Side-chain swaps in a nanobody designed against the head-to-tail stopper

The starting design was a 117-residue nanobody (VHH), modelled lying across a stretch of strand and loop on its target, the head-to-tail stopper protein. Every structure and binding outcome described here was predicted by computation, and none was measured.

Target sequence: MILDDRPHKLQYLITAPGYEDKNGDYHQGESRWEGDIPCRNVPAGKAEQKQFEDGAVRTYSATIRLDAECREFTVGDRVKLFLSGDIVRECEVKGFHRYQLYAKLWV

Starting design: QLQLVESGGGLVQAGGSLRLSCTASGSIYAMGWFRQGPGKEREFVAVIIWKLGNTYYVDSVKGRFTISRDNAKNTLYLQMNSLKSEDTAVYYCAAAASRRDKQFAYWGKGTRVTVSS

Residues are numbered sequentially along each chain, not by an antibody scheme. At the start, binder I49, L52 and Y56 gathered around target I14, while binder V47 and I49 touched target A16. Binder Y29, A30, A96 and F104 surrounded target P17, and binder F34 and W107 met target Y19. The backbones of binder K102 and F104 hydrogen-bonded to that of target G18. Binder R99 formed a salt bridge with target D77, and binder E41 lay near the like charge of target D21.

Each design below was made from the running best, initially the starting design, and compared with it. All swaps were in the binder.

1. L52F and A105D were made together. L52 had rested against target I14 and R71, while A105 had no lasting contact with the target. The binder carrying both was predicted to underperform the running best by a wide margin, and it could not be placed on the target with confidence. The larger ring may have crowded I14, but this design did not separate that from the added charge.

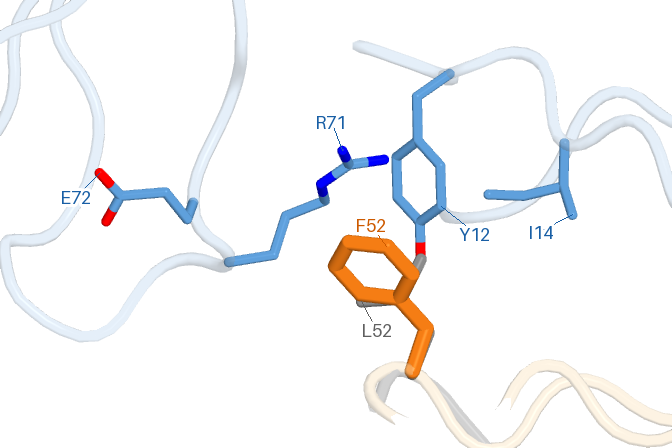
L52F laid onto the earlier design's pose near target Y12, I14, R71 and E72, with the old side chain gray, the new one orange and target residues blue. These views use one predicted model apiece and draw its polar contacts as dashes; the discussion ignores those that don't recur across predictions.

2. R99K exchanged one positive side chain for another at the salt bridge to target D77. By the model's reckoning, this variant was a stronger binder than the running best, and the swap was carried forward. K99 kept the bridge and added a hydrogen bond to target T74, although it also came near the positive target R71. Lysine's compact charged tip may have fitted between T74 and D77 better than arginine's broad, flat one.

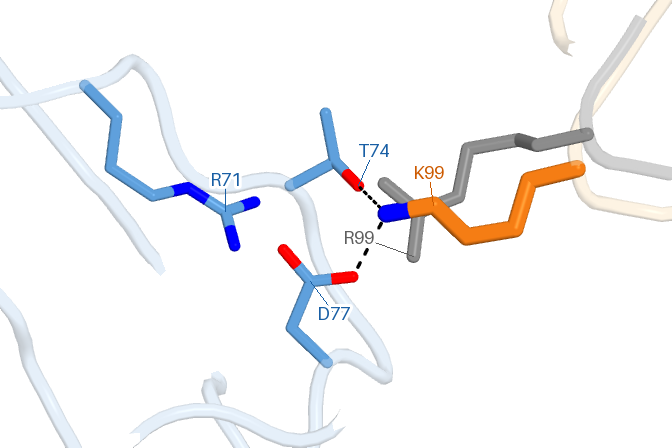
R99K with target R71, T74 and D77.

3. Y29R was paired with K102H. Y29 had touched target P17 and hydrogen-bonded to the backbone of T15, while K102 had used its own backbone to bond with target G18 and Y26. With these swaps, predicted binding ended up far worse. No reliable pose emerged, so the contacts did not show which swap was responsible.

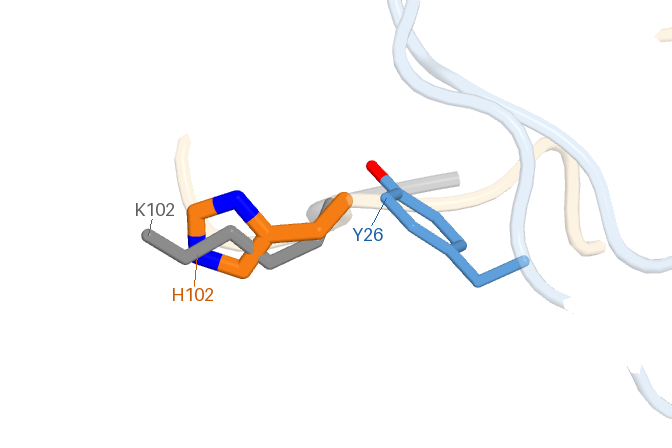
K102H laid onto the earlier design's pose, beside target Y26.

4. L52F was made alone, replacing the leucine that lay against target I14 and R71. Its computed standing was far below the running best, and its position on the target was uncertain. This swap was thus sufficient for a large loss without A105D. A rigid aromatic ring probably did not fit the space that leucine filled.

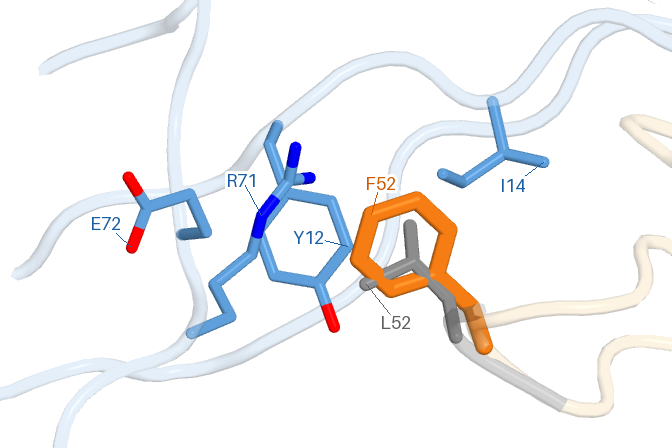
L52F among target Y12, I14, R71 and E72.

5. Y29V and L52I replaced the tyrosine beside target T15 and P17 and the leucine beside target I14 and R71. This binder was predicted to fall far short of the running best, and it found no dependable placement. Isoleucine matches leucine in size but branches closer to the backbone, which may have spoiled the fit, though losing the tyrosine could also have mattered.

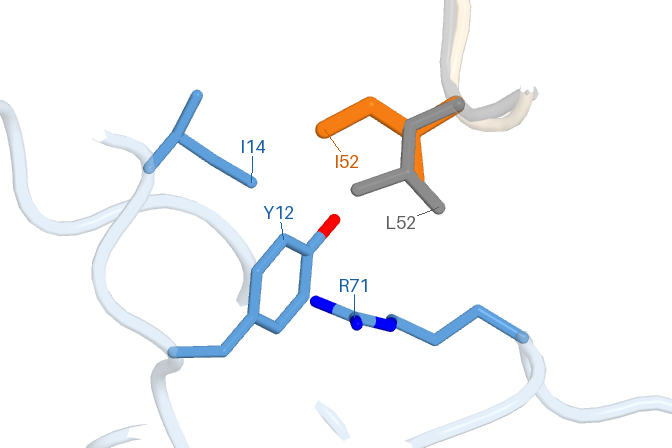
L52I laid onto the earlier design's pose, near target Y12, I14 and R71.

6. I49L moved a branch in the side chain that touched target I14 and A16. The model rated the variant a much weaker binder than the running best and could not settle on a pose. Since size and hydrophobicity hardly changed, the likely cause was shape: this position seemed to depend on isoleucine's particular branching.

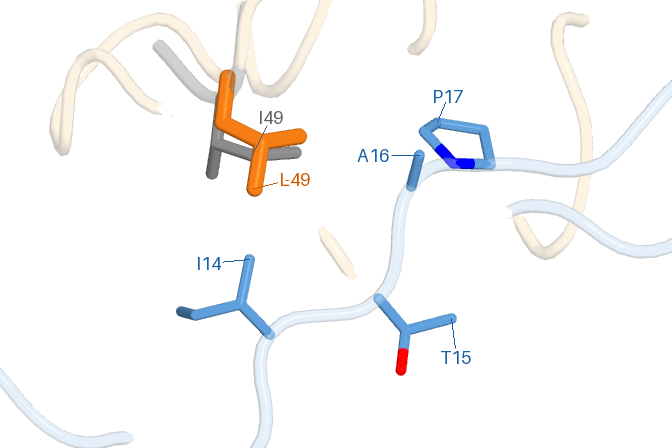
I49L beside target I14, T15, A16 and P17.

7. Y29M was combined with L52F, changing the residues that met target T15 and P17 and target I14 and R71, respectively. Modelled binding ended up far worse, with no trustworthy pose. L52F had produced a large loss by itself, so little could be learned about methionine at position 29.

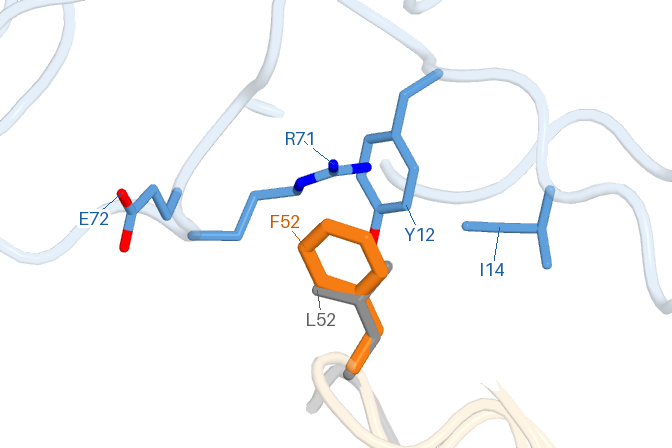
L52F laid onto the earlier design's pose, with target Y12, I14, R71 and E72.

8. I49F and Y56D altered two neighbours of target I14. I49 had also touched target A16, and Y56 had lain against target E30 and R32 while hydrogen-bonding to E34. The pair's predicted standing was far below the running best. The binder adopted a different pose, with F49 against target L3, D4 and D5 and no stable contact for D56. Extra bulk at 49, an acid near the target's glutamates, or both may have disfavored the original site.

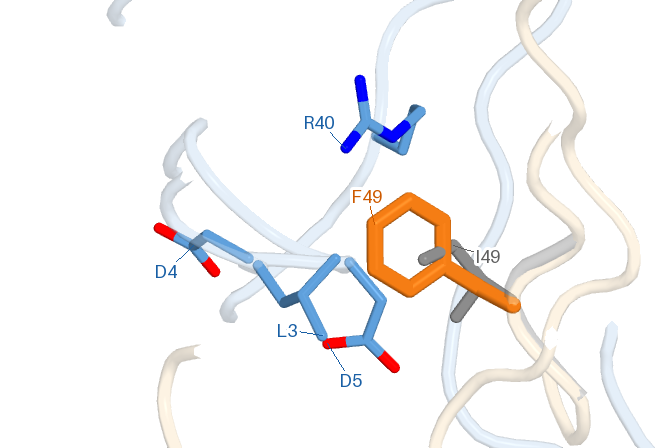
I49F near target L3, D4, D5 and R40, with the old binder laid onto the new pose.

9. K99P came with Q103E. K99 had bonded to target T74 and D77, and Q103 had rested on target G18. The resulting binder was predicted to underperform the running best badly. P99 made no sustained contact, while E103 stayed on G18 but sat near the like charge of target E20. Both the lost salt bridge and the new repulsion plausibly contributed.

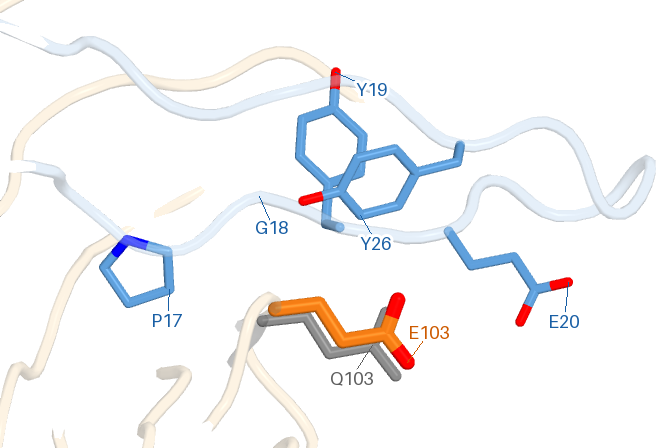
Q103E with target P17, G18, Y19, E20 and Y26.

10. F104R replaced the phenylalanine that lay against target P17 and shared a backbone hydrogen bond with target G18. By the model's estimate, the variant was a far weaker binder than the running best, and it could not be positioned reliably. Aromatic rings stack well against proline, and a flexible, charged arginine was probably a poor substitute.

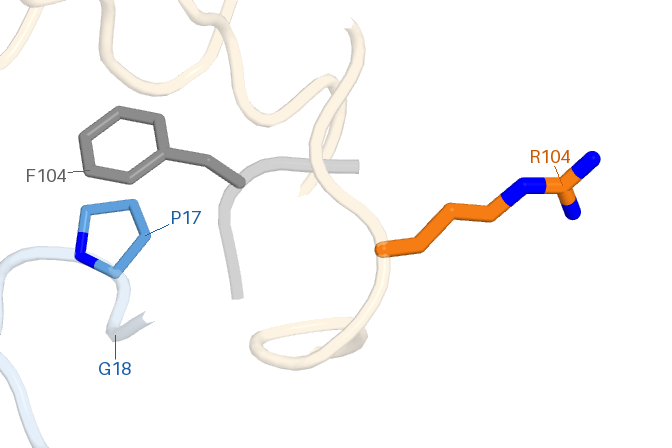
F104R laid onto the earlier design's pose, beside target P17 and G18.

11. F104S put a small polar residue in the same place beside target P17 and G18. The binder ended up with far worse predicted binding and no convincing pose. Serine could in principle make the same backbone bond, so the loss suggested that the ring's cover of P17 mattered in its own right.

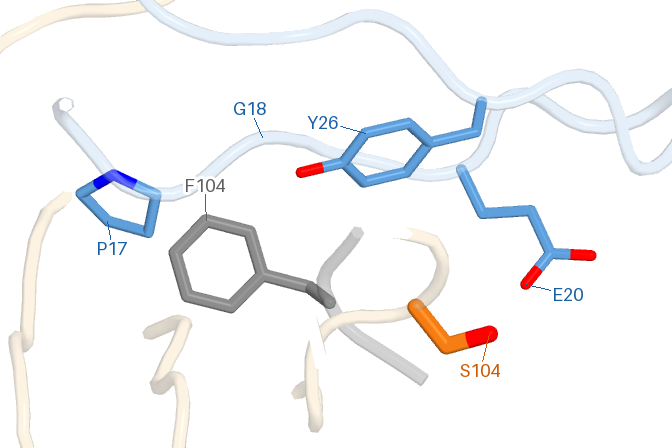
F104S near target P17, G18, E20 and Y26.

12. V47I enlarged a residue touching target A16, and L52V shortened the one touching target I14 and R71. In the computed comparison, this design stood far behind the running best, and its pose was unresolved. Valine may have been too short to fill leucine's place, but crowding from I47 could not be excluded.

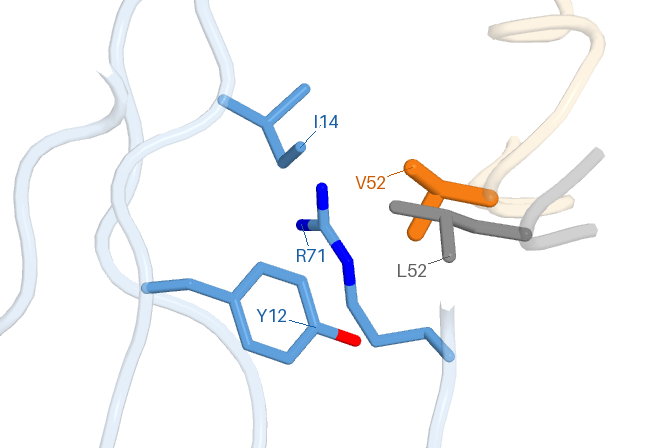
L52V with target Y12, I14 and R71.

13. Y56E and K102F were introduced together. Y56 had contacted target I14, E30, R32 and E34, and the backbone of K102 had bonded to target G18 and Y26. The binder carrying them was predicted to perform far below the running best, with no clear placement. Trading a ring for a negative charge near E30 and E34 was a plausible cause, although neither swap was tested alone.

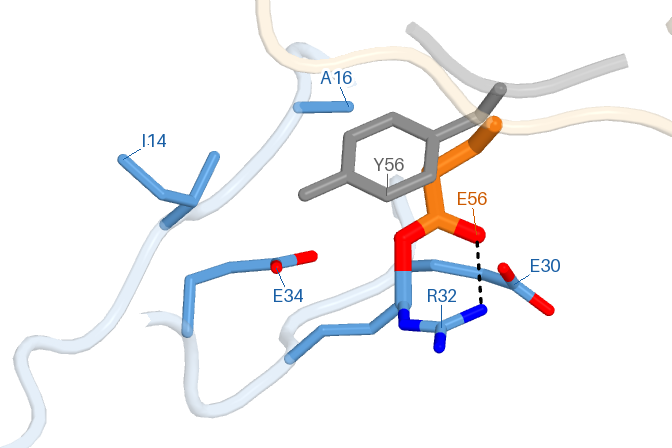
Y56E among target I14, A16, E30, R32 and E34.

14. Y29A removed the ring beside target T15 and P17, while I49W put a large one where isoleucine had met target I14 and A16. The model judged this a much weaker binder than the running best and gave it no firm pose. Given that position 49 had not accepted even leucine, tryptophan probably fitted poorly. The part played by Y29A remained unknown.

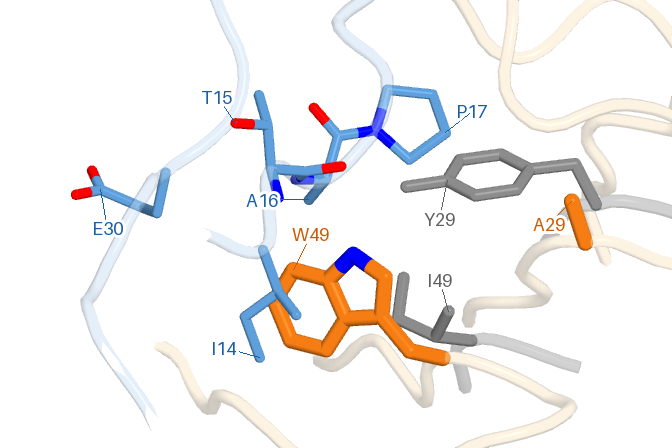
I49W and Y29A with target I14, T15, A16, P17 and E30.

15. F104Y added a hydroxyl to the residue that covered target P17 and bonded to the backbone of G18. Predicted binding ended up about as good as before, and the swap was not kept. Y104 preserved both interactions and also leaned on G18, while binder Y29 lost its contact with P17 and binder V47 its contact with target A16. Retaining the aromatic ring likely explained why tyrosine was tolerated where arginine and serine were not.

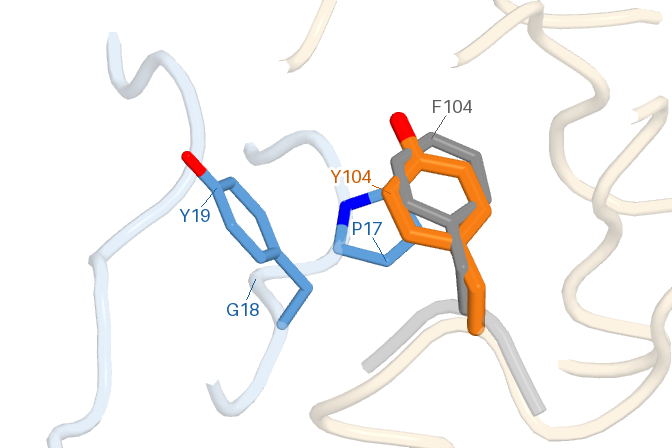
F104Y beside target P17, G18 and Y19.

16. N54S was paired with Y56F. N54 had only grazed target I14 and E34, whereas Y56 had lain against target I14, E30 and R32 and hydrogen-bonded to E34. The pair's predicted standing was above the running best, and both swaps were carried forward alongside R99K. S54 now supplied the hydrogen bond to E34, and F56 kept the ring's contacts while adding target A16 and S31. The backbone of binder T55 gained a bond to R32, though binder Y29 let go of target T15 and P17, and binder V47 of A16. Serine may have taken over the polar role and freed the ring to settle more closely, but neither swap could be credited alone.

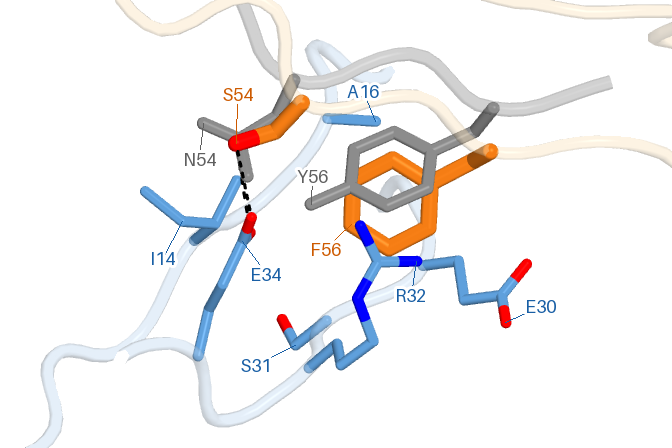
Y56F and N54S with target I14, A16, E30, S31, R32 and E34.

17. T55S removed a methyl group from the residue whose backbone bonded to target R32. This binder was predicted to match the running best, which stayed as it was. S55 made the same bond, suggesting that the methyl contributed little to a contact made by the main chain.

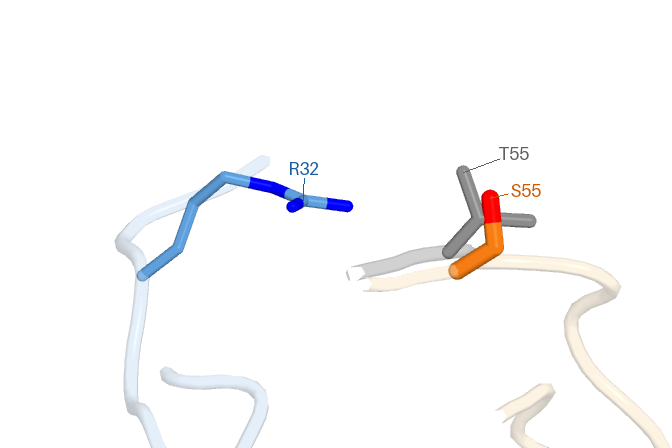
T55S beside target R32.

18. Q103L and F104Q changed adjacent residues. Q103 had touched target G18 and Y26, and F104 had covered target P17 and bonded to G18. By the model's reckoning, the variant was a weaker binder than the running best. L103 took over the backbone bond to G18, while Q104 moved to target Y19 and the backbone of E20. Binder Y29 and F44 gained contacts with P17 and Y19, respectively, and binder K102 formed a salt bridge with E20. However, binder I49, F56 and A96 parted from target I14, S31 and P17, respectively. The new contacts apparently did not repay the lost packing.

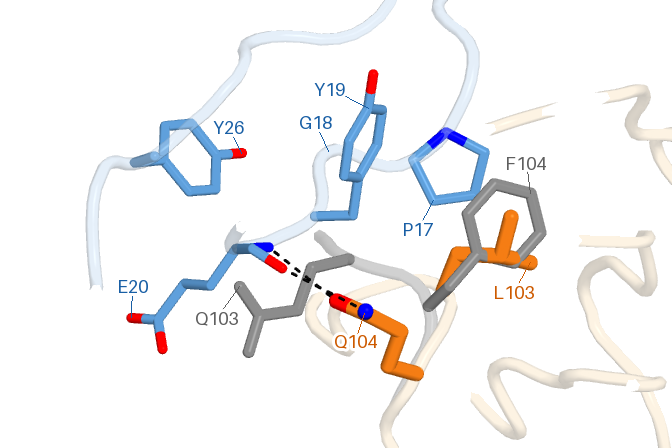
Q103L and F104Q with target P17, G18, Y19, E20 and Y26.

19. T55W and A96I enlarged the residue whose backbone bonded to target R32 and the alanine touching target P17. Modelled binding ended up worse than that of the running best. Both positions kept those contacts, and binder F44, V47 and F56 newly reached target Y19, P17 and T15, respectively. Meanwhile binder A30 lost target P17, I49 lost I14 and F56 lost S31. Added bulk at either position may have nudged the binder off its earlier fit.

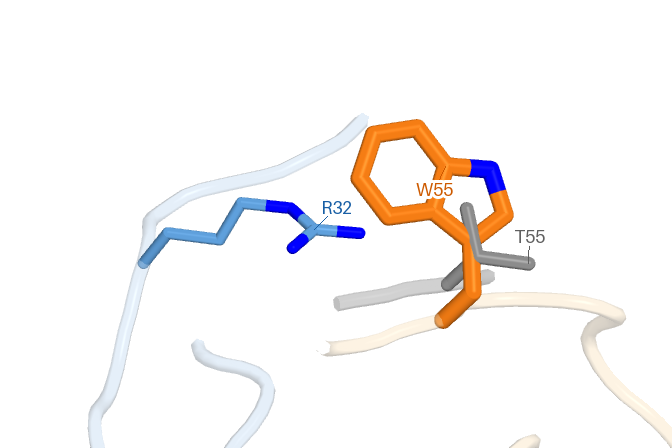
T55W beside target R32.

The best design overall was design 16, carrying R99K, N54S and Y56F. It was predicted to bind far better than the starting design, and its interface was modelled with moderate confidence.

Final design: QLQLVESGGGLVQAGGSLRLSCTASGSIYAMGWFRQGPGKEREFVAVIIWKLGSTFYVDSVKGRFTISRDNAKNTLYLQMNSLKSEDTAVYYCAAAASKRDKQFAYWGKGTRVTVSS

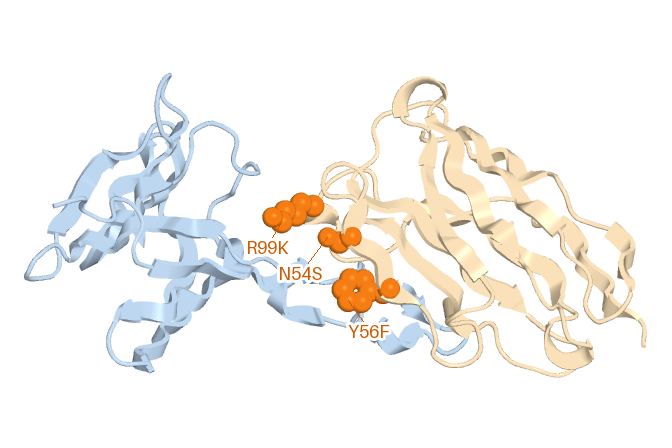
The whole final complex, with the target pale blue, the binder pale orange and the side chains changed by N54S, Y56F and R99K as orange spheres.

Taken together, the predictions favored a closely fitted hydrophobic surface over target I14, made of binder I49, L52 and F56. Shape appeared critical there, since I49L and L52F each caused a large predicted loss alone. Over target P17 they favored an aromatic ring at binder position 104, either phenylalanine or tyrosine, with the small A30 and A96 alongside and the backbones of 102 and 104 bonded to target G18.

Among the polar contacts, the predictions preferred lysine to arginine at binder position 99, facing target T74 and D77. They also favored serine at 54, bonded to target E34, when it came with phenylalanine at 56. Position 55 contributed through its backbone and accepted threonine or serine.

The predictions argued against reshaping binder I49 or L52 and against removing the ring at 104. On the weaker evidence of paired swaps, they also disfavored acids at 56 or 103 near the target's glutamates, proline at 99, and added bulk at 55 and 96.